# Redesigning a nanobody against a GCN5-related N-acetyltransferase, one variant at a time

The target is a GCN5-related N-acetyltransferase from Burkholderiaceae.

Target sequence: MDAAADVVTIRPFERADTAAVLAVWRDAFPNYSAAGAPPHRDPLRSIELKFATQPELFFVAICGGRLVGTLMAGFDGHRGWLYSFGVANDARRLGIGRALLDHAERALATLGCLKINLQVLPGNDDACRFYAALGYRVEERITFGKALPAA

Starting nanobody, numbered sequentially along the chain: QVQLQESGGGSVQAGGSLKLSCAASGRTSNIFMMGWFRQAPGQDREFVATIFWDGDTDYADSVKGRFTISRDNAKNTGYLQMNSLKPEDTAVYYCAALARSPSVPGTYTIYWGQGTQVTVSS

Modelled complex:
């Protein structure tokens, strides 16, 4: 019988968190864990690059001493962006995903960000419902992407 | 800080109804989510339903259409109306609340109640 309170702390990523972040991503992003992933989807490279560029916007959620979620936010001077949003299943049940998003939105607002964008793969109805419930709306855009050679 | 007390559990025959209550006391102004979870013997705790500050709700697929979560802000109390109960709904039901810390940025606390037993007979 668990009558105790659990503290949820959302803070910037620290290098010691790396193994725990990868474990969360293996559950949340099956394509991130695939062998032979392209360089722009390599989980370790993604962590290293984010840490080298905007580490203050790489958030982790700690519940009961366990890392249970991540959210990378980005501000490109024009728009905020959300990516690498992975949450352990039990953390989503307790509203920790909403807490991560609340934290990231506040951080972006502090930087002067007035609008946040994100991308969801077609068919991910759960993500669409999650963001819609939090005031995000689908925008019709044609999106282009190009892979660059690894340096 | 926040204490949660469940009530309304009991025994009912399949097809019956029960209404659970979760009364919050203490520093309740910072709560932005209340929810219900359940645990049957030998199983992991299972999500049932949540209600957020903006009134948005979410339900486990197994209870959608049969259970309704609500809250009464004046009484700081959440409710779970359980209709068309089945034997597989038998479990200890726990109330949970997520509260934001006003004084420590990035800190939230999950509070749990003690649980109330629901038993559904064939």
């Amino acid at each position: 019988m668990d009558a105790a309170a659990d503290v949820v702390t959302i803070r910037p990523f620290e290098r010691a968190d790396t193994a725990a972040v990868l474990a969360v991503w293996r559950d949340a992003f099956p394509n991130y864990s695939a062998a032979g992933a392209p360089p722009h989807r390599d989980p370790l490279r993604s962590i290293e690059l984010k840490f080298a560029t905007q580490p203050e916007l790489f958030f982790v959620a700690i519940c009961g001493g366990r890392l249970v979620g991540t959210l990378m936010a980005g501000f490109d001077g024009h728009r905020g962006w959300l990516y690498s949003f992975g949450v352990a299943n039990d953390a989503r049940r307790l509203g920790i995903g909403r807490a991560l998003l609340d934290h990231a939105e506040r951080a972006l607002a502090t930087l002067g960000c007035l609008k946040i964008n994100l991308q969801v793969l077609p068919g991910n109805d759960d993500a669409c419902r999650f963001y819609a419930a939090l005031g995000y709306r689908v925008e019709e855009r044609i999106t282009f992407g190009k892979a660059l050679p690894a340096a | 800080q926040v204490q949660l007390q469940e009530s309304g559990g009991g025994s009912v025959q399949a097809g019956g109804s029960l209404k659970l209550s979760c009364a919050a006391s203490g520093r309740t102004s910072n709560i932005f989510m209340m929810g219900w979870f359940r645990q049957a013997p030998g199983q992991d705790r299972e999500f049932v339903a949540t209600i957020f500050w903006d009134g948005d709700t979410d339900y486990a697929d197994s209870v959608k259409g049969r259970f309704t979560i609500s809250r009464d802000n004046a009484k700081n109390t959440g409710y779970l109306q359980m209709n068309s109960l089945k034997p597989e709904d038998t479990a200890v039901y726990y109330c949970a609340a997520l509260a934001r810390s006003p004084s420590v940025p990035g800190t939230y606390t999950i509070y749990w109640g003690q649980g109330t037993q629901v038993t559904v007979s064939s």

The structures here are computed models, and the binding outcomes are likewise estimates derived from predicted interface scores; nothing has been measured in the lab.

## 1. Leucine 98 to valine, tyrosine 111 to isoleucine

This variant carried two CDR3 mutations, leucine 98 to valine and tyrosine 111 to isoleucine, and it was predicted to bind worse than the running best, which at this point was the starting design. In that design, the binder's Leu98 packed against the target's Gly95, and its Tyr111 packed against the target's Ala5. The variant gave no reliable model, so its new contacts can't be read. Both replacements are smaller than the originals, so lost packing is a plausible reason, but the pair can't be separated here. The starting design stayed the running best.

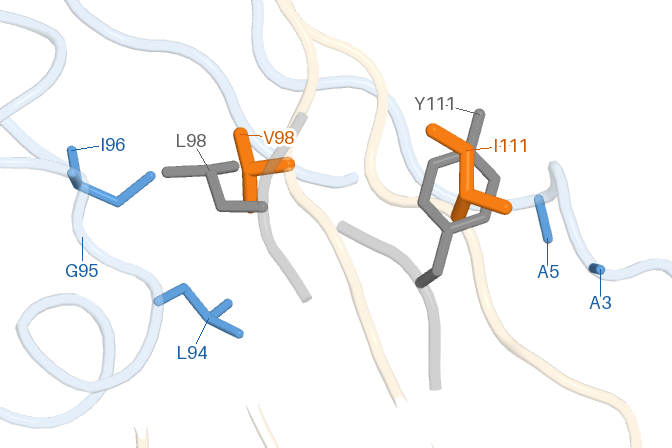
Leucine 98 to valine and tyrosine 111 to isoleucine, with the old side chains in gray, the new ones in orange and target residues including Ala5, Leu94 and Gly95 in blue. In every panel, a dashed line is a polar contact in that particular model; only those that persist from model to model count as bonds in the text.

## 2. Threonine 109 to methionine

Threonine 109 to methionine, also in CDR3, was predicted to be harmless: the variant ranked about level with the running best. Thr109 had made only marginal contact with the target's Ala5 and Asp6. The longer, greasier methionine packed against the target's Val7 instead. That is a sensible match of nonpolar groups, yet it brought no predicted gain, and the contacts don't explain why. The starting design was kept.

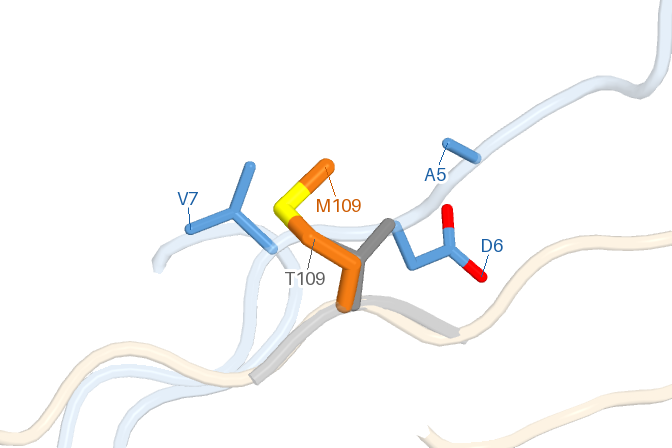
Threonine 109 to methionine, shown with the target's Ala5, Asp6 and Val7.

## 3. Tyrosine 111 to tryptophan

With tyrosine 111 to tryptophan, the predicted effect was neutral, and the starting design remained the running best. The binder's Tyr111 had packed on the target's Ala5, near the start of the target chain, and Trp111 did the same. One large aromatic ring replaced another and the listed contact did not change, which probably accounts for the level result.

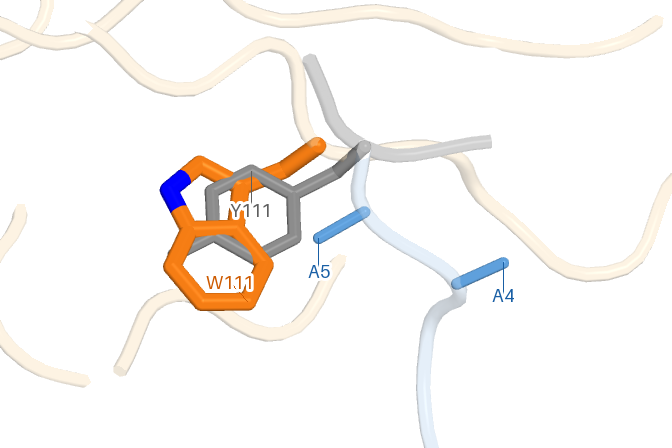
Tyrosine 111 to tryptophan, shown with the target's Ala4 and Ala5.

## 4. Phenylalanine 52 to tyrosine, leucine 98 to glutamine

This variant combined phenylalanine 52 to tyrosine in CDR2 with leucine 98 to glutamine in CDR3. By the score it was neither superior nor inferior to the running best, so it was not carried forward. Phe52 had packed on the target's Arg98; Tyr52 kept that packing, added a hydrogen bond to Arg98 and also reached the target's Leu134. At position 98, packing on the target's Gly95 gave way to a hydrogen bond from the glutamine side chain to the Gly95 backbone. The new polar contacts may simply have offset the loss of a greasy side chain, though the two mutations could also have pulled in opposite directions.

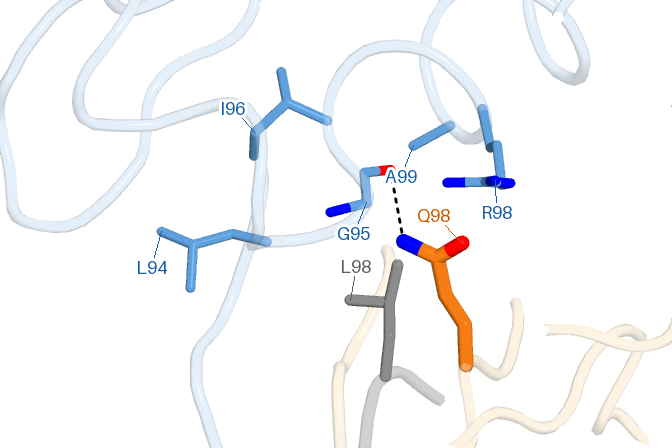
Leucine 98 to glutamine, shown with target residues including Leu94, Gly95 and Arg98.

## 5. Isoleucine 110 to tryptophan

Isoleucine 110 to tryptophan was predicted to be harmful, and the variant was set aside. In the starting design, the binder's Ile110 did two jobs: its backbone hydrogen-bonded with the backbone of the target's Asp6, and its side chain packed on the target's Val8 and Leu94. No trustworthy pose came back for the tryptophan version, so the fate of those contacts is unknown. The likeliest reason is size, since tryptophan is much bulkier than isoleucine.

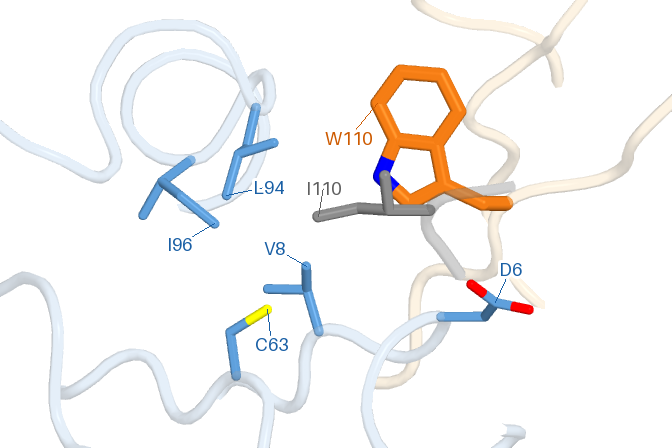
Isoleucine 110 to tryptophan, shown with target residues including Asp6, Val8 and Leu94.

## 6. Leucine 98 to isoleucine

Leucine 98 to isoleucine, tested alone, ranked lower than the running best, which therefore stayed as it was. Leu98 had packed on the target's Gly95, and the model of the variant was too uncertain to show what Ile98 did. Isoleucine has the same number of carbons as leucine and is just as nonpolar, so greasiness can't be the issue. Shape may be: isoleucine, like the valine of the first variant, branches right next to the backbone, whereas leucine and the tolerated glutamine do not.

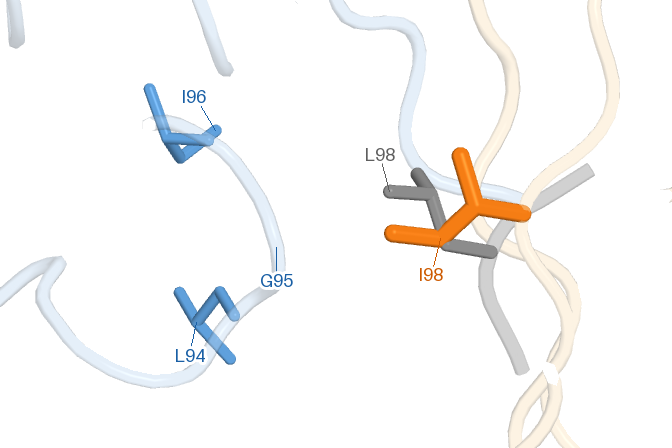
Leucine 98 to isoleucine, shown with the target's Leu94, Gly95 and Ile96.

## 7. Tyrosine 108 to threonine, isoleucine 110 to valine

Here tyrosine 108 to threonine was paired with isoleucine 110 to valine, and the variant was predicted to bind far worse than the running best. The starting Tyr108 had been one of the busiest binder residues: a backbone hydrogen bond with the target's Val8, packing on the target's Ile10 and Ala99, and a hydrogen bond to the target's Asp102. Ile110 bonded with Asp6 and packed on Val8 and Leu94. The variant's own contacts could not be modelled with confidence. Threonine has no aromatic ring to replace tyrosine's packing, which may explain much of the drop, but the valine could have contributed. The starting design was retained.

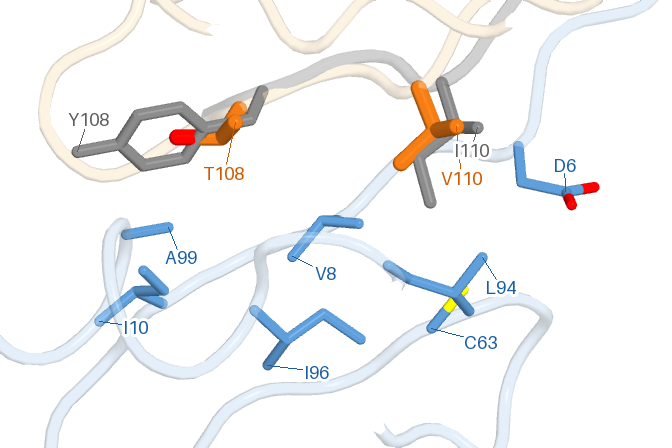
Tyrosine 108 to threonine and isoleucine 110 to valine, shown with target residues including Val8, Ile10, Leu94 and Ala99.

## 8. Threonine 109 to lysine

Threonine 109 to lysine made no real difference to the predicted ranking, and the running best was unchanged. Like the threonine before it, Lys109 had only slight contact with the target, now just with Asp6, while the neighboring Ile110 picked up some packing on that same residue. A positive charge near an aspartate might have been expected to help, but no salt bridge formed in the model. Together with the methionine result, this suggests that position 109 has little influence.

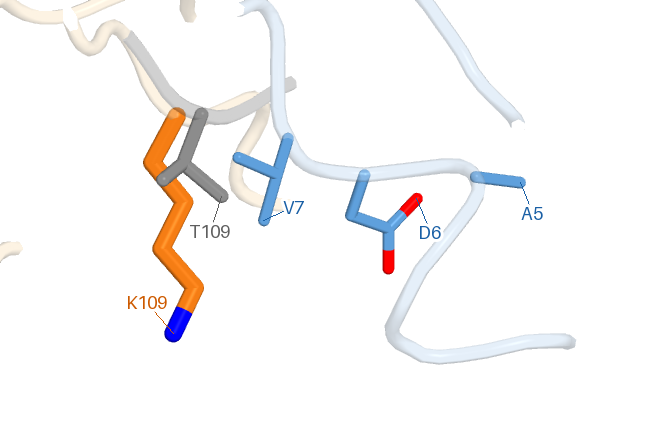
Threonine 109 to lysine, shown with the target's Ala5, Asp6 and Val7.

## 9. Threonine 107 to valine, tyrosine 108 to lysine

The mutations threonine 107 to valine and tyrosine 108 to lysine were made together, and the predicted effect was negative. Thr107 had only grazed the target's Val7 and Val8, while Tyr108 held its contacts with Val8, Ile10, Ala99 and Asp102. The variant yielded no dependable pose. Losing the aromatic ring at 108 is the more likely cause, because that residue had far more to lose, but this variant alone can't prove it. The starting design carried on.

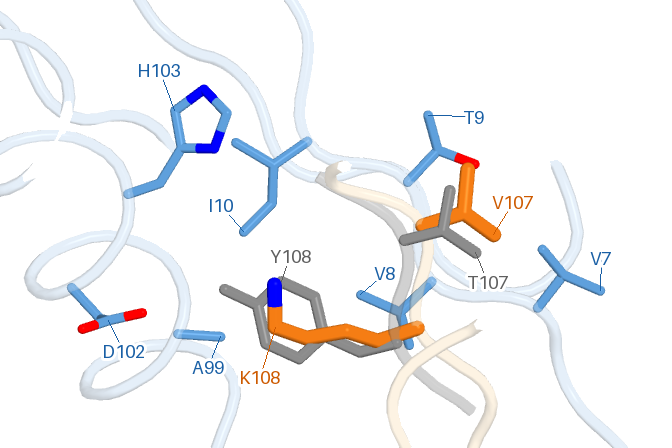
Threonine 107 to valine and tyrosine 108 to lysine, shown with target residues including Val8, Ile10, Ala99 and Asp102.

## 10. Phenylalanine 52 to glycine, arginine 100 to serine

This variant changed phenylalanine 52 to glycine and arginine 100 to serine, and it was inferior by the score, so the running best stood. Phe52 had packed on the target's Arg98. Arg100 had formed a salt bridge with the target's Asp102, while also sitting close to the like-charged Arg106. The modelled interface was too unsure to interpret. Glycine has no side chain to pack and serine has no charge to pair, so either mutation, or both, could be responsible.

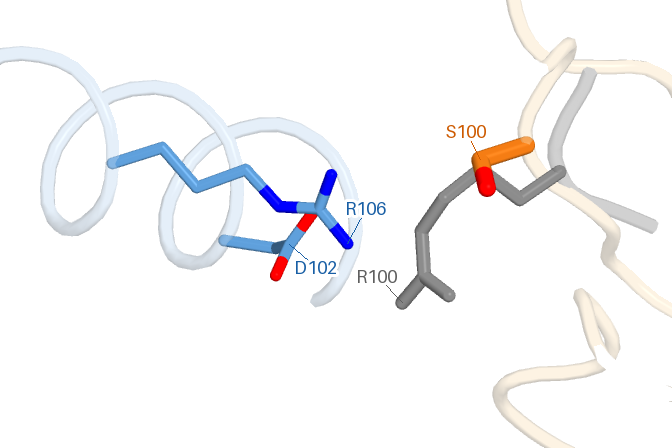
Arginine 100 to serine, shown with the target's Asp102 and Arg106.

## 11. Methionine 33 to isoleucine, arginine 100 to tyrosine

Methionine 33 to isoleucine, in CDR1, came with arginine 100 to tyrosine, and the variant ranked far lower than the running best. Met33 had packed on the target's Leu94, and Arg100 had its salt bridge with the target's Asp102. Again, no confident arrangement emerged for the new residues. Tyrosine can't replace arginine's positive charge, which is one possible reason, but the change at Met33 may matter just as much. The starting design was still the one to beat.

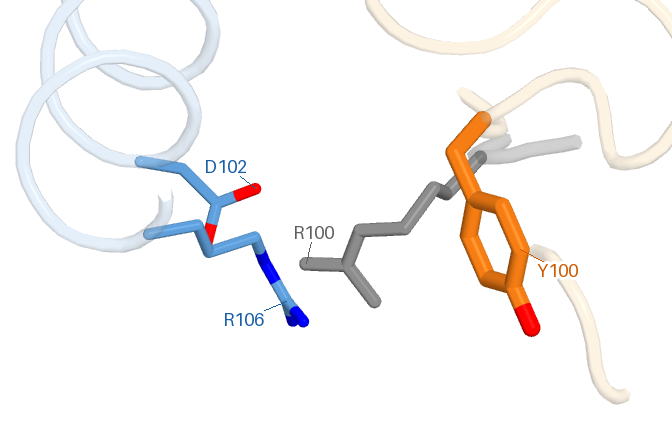
Arginine 100 to tyrosine, with the variant laid onto the earlier design's pose beside the target's Asp102 and Arg106.

## 12. Phenylalanine 32 to tyrosine, glycine 106 to proline

Phenylalanine 32 to tyrosine in CDR1 and glycine 106 to proline in CDR3 gave a variant that ranked far higher than the starting design, and it became the running best. Phe32 had only brushed the target's Ala99; Tyr32 packed on Arg98 and Ala99 and hydrogen-bonded to Asp102. Pro106 packed on the target's Arg106, but the former backbone hydrogen bond between Gly106 and the target's Ile10 was gone. Arg100 and Tyr108 also lost their contacts with Asp102. Tyrosine's hydroxyl, which lets an aromatic ring make a polar contact too, probably helped, though the two mutations weren't tested separately.

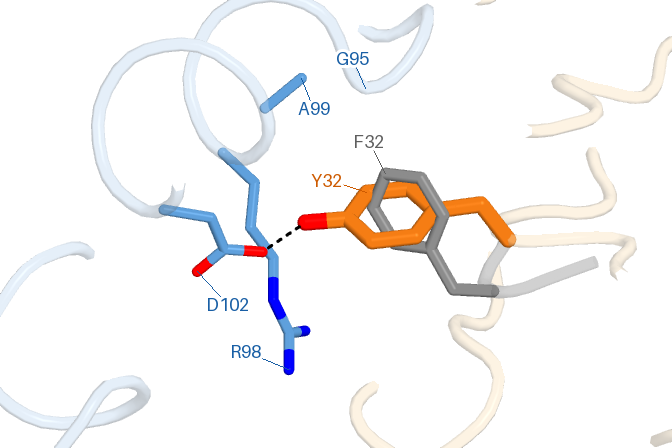
Phenylalanine 32 to tyrosine, shown with the target's Gly95, Arg98, Ala99 and Asp102.

## 13. Leucine 98 to arginine, tyrosine 111 to leucine

Built on the new running best, this variant combined leucine 98 to arginine with tyrosine 111 to leucine. It was predicted to be strongly harmful and was dropped. Leu98 had packed on the target's Gly95 and Tyr111 on the target's Ala5; the variant's replacements could not be placed with confidence. A charged arginine is a poor substitute for leucine in a nonpolar contact, which may be part of the reason, but the loss of the aromatic ring at 111 can't be excluded.

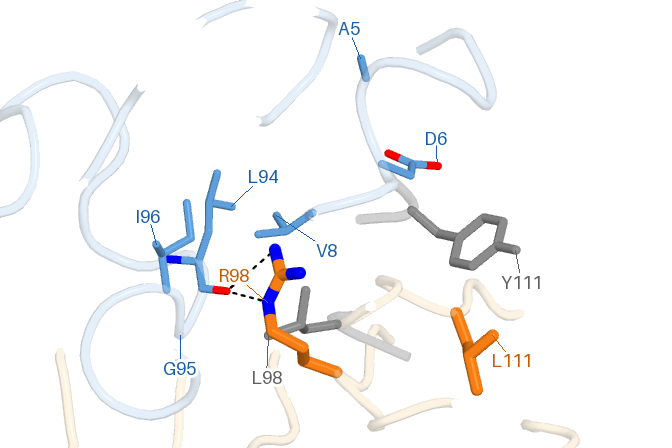
Leucine 98 to arginine and tyrosine 111 to leucine, shown with target residues including Ala5, Leu94 and Gly95.

## 14. Proline 106 to glycine, threonine 107 to valine

Proline 106 to glycine, which restored the original residue, was combined with threonine 107 to valine. The variant was predicted to bind better and became the running best, with Tyr32 still in place. Gly106 regained the backbone hydrogen bond with the target's Ile10 in place of Pro106's packing on Arg106. Val107, like Thr107, made only light contact with the target's strand. Tyr32 gained a hydrogen bond to the backbone of the target's Arg98, while Tyr108 and Ile110 lost some packing. The recovered backbone bond is a reasonable explanation, but valine's share is unknown.

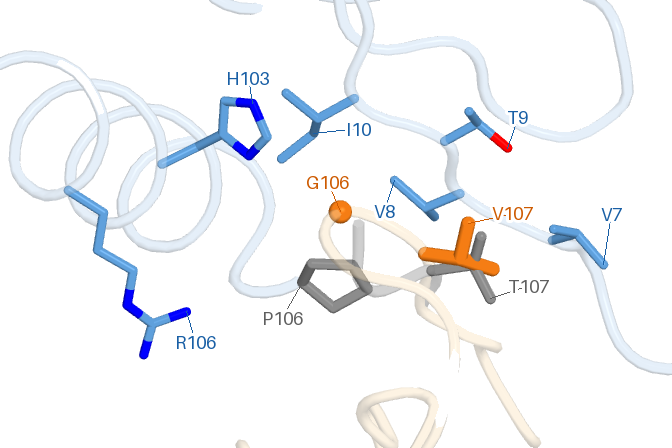
Proline 106 to glycine and threonine 107 to valine, shown with target residues including Val8, Ile10 and Arg106.

## 15. Tyrosine 108 to arginine, isoleucine 110 to leucine

Tyrosine 108 to arginine together with isoleucine 110 to leucine was far inferior by the score, so the running best was kept. On paper, Arg108 looked good: it retained the backbone hydrogen bond with the target's Val8 and the packing on Ala99, and it added a salt bridge with Asp102. Leu110 kept its backbone bond with Asp6 but packed on Leu94 rather than Val8. Meanwhile, Tyr32 lost its hydrogen bonds to Asp102 and the Arg98 backbone, along with its packing on Ala99. The new charge pair may not have made up for those losses.

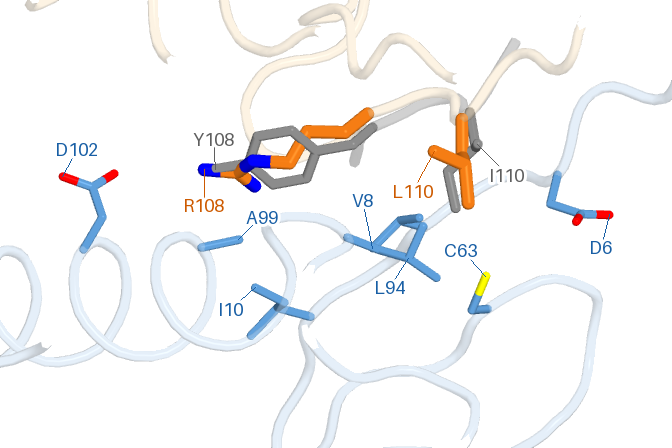
Tyrosine 108 to arginine and isoleucine 110 to leucine, shown with target residues including Val8, Leu94, Ala99 and Asp102.

## 16. Isoleucine 110 to leucine

Isoleucine 110 to leucine on its own ranked higher than the running best and replaced it. The backbone hydrogen bond with the target's Asp6 was kept, and the side chain's packing moved from Val8 to Leu94. Tyr32 also gained a hydrogen bond to the backbone of the target's Ala99. Leucine is as nonpolar as isoleucine but differently shaped, and may simply suit Leu94 better. The result also points to arginine 108 as the source of the previous variant's large predicted loss.

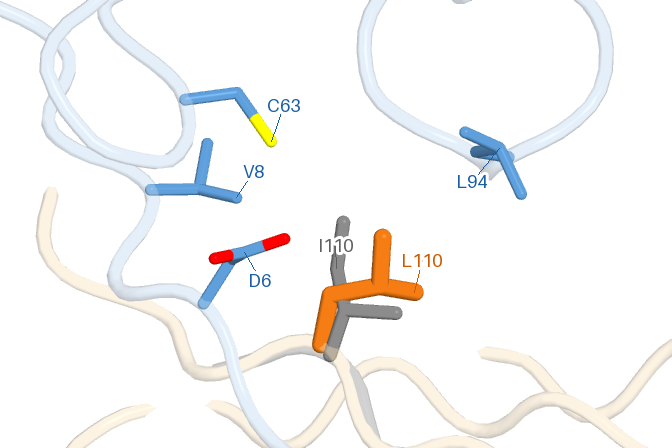
Isoleucine 110 to leucine, shown with the target's Asp6, Val8, Cys63 and Leu94.

## The overall best design

The last variant was the best overall and ranked far above the starting design. It differs from the start by three mutations: phenylalanine 32 to tyrosine, threonine 107 to valine and isoleucine 110 to leucine.

Final nanobody: QVQLQESGGGSVQAGGSLKLSCAASGRTSNIYMMGWFRQAPGQDREFVATIFWDGDTDYADSVKGRFTISRDNAKNTGYLQMNSLKPEDTAVYYCAALARSPSVPGVYTLYWGQGTQVTVSS

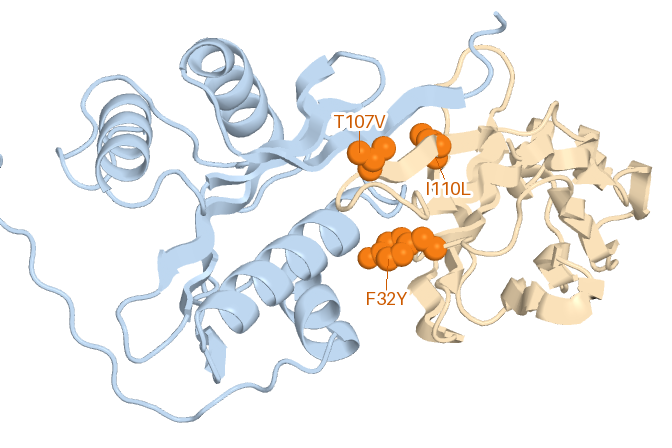
The whole final complex, with the target in pale blue, the binder in pale orange and the side chains that differ from the start as orange spheres.

## What this target wants from a binder

The predictions favor a CDR3 that lies along the target's strand from Asp6 to Ile10, with backbone hydrogen bonds from binder positions 106, 108 and 110. Glycine suits 106: proline cost the bond to Ile10, and undoing it coincided with a gain, though alongside another mutation. Position 110 wants a mid-sized nonpolar residue, with leucine best and tryptophan worse. Position 108 favors tyrosine, as every variant with threonine, lysine or arginine there ranked lower, the arginine one even with a salt bridge in the model.

Around the target's Arg98, Ala99 and Asp102, tyrosine at 32 is the most promising feature, because it combines ring packing with hydrogen bonds, and it stayed in every later running best. Position 98 favors leucine; glutamine was tolerated alongside another mutation, isoleucine was worse, and variants with valine or arginine also fell. Position 111 accepts tyrosine or tryptophan, while aliphatic replacements appeared only in losing pairs. Position 109 seems free to vary.

Some advice is less certain. Removing Phe52's side chain or Arg100's charge went with lower rankings, but always in pairs, and the best design no longer shows the Arg100 salt bridge. Met33, which packs on Leu94, was changed only once, also in a pair. In the final model, the binder's Asp54 and Asp56 form salt bridges with the target's Arg98, and Asp58 forms one with Arg93. These were never varied, but keeping negative charge opposite those arginines is sensible. The broad lesson is to avoid trading a well-packed aromatic or leucine for a charge, even when a new salt bridge looks attractive.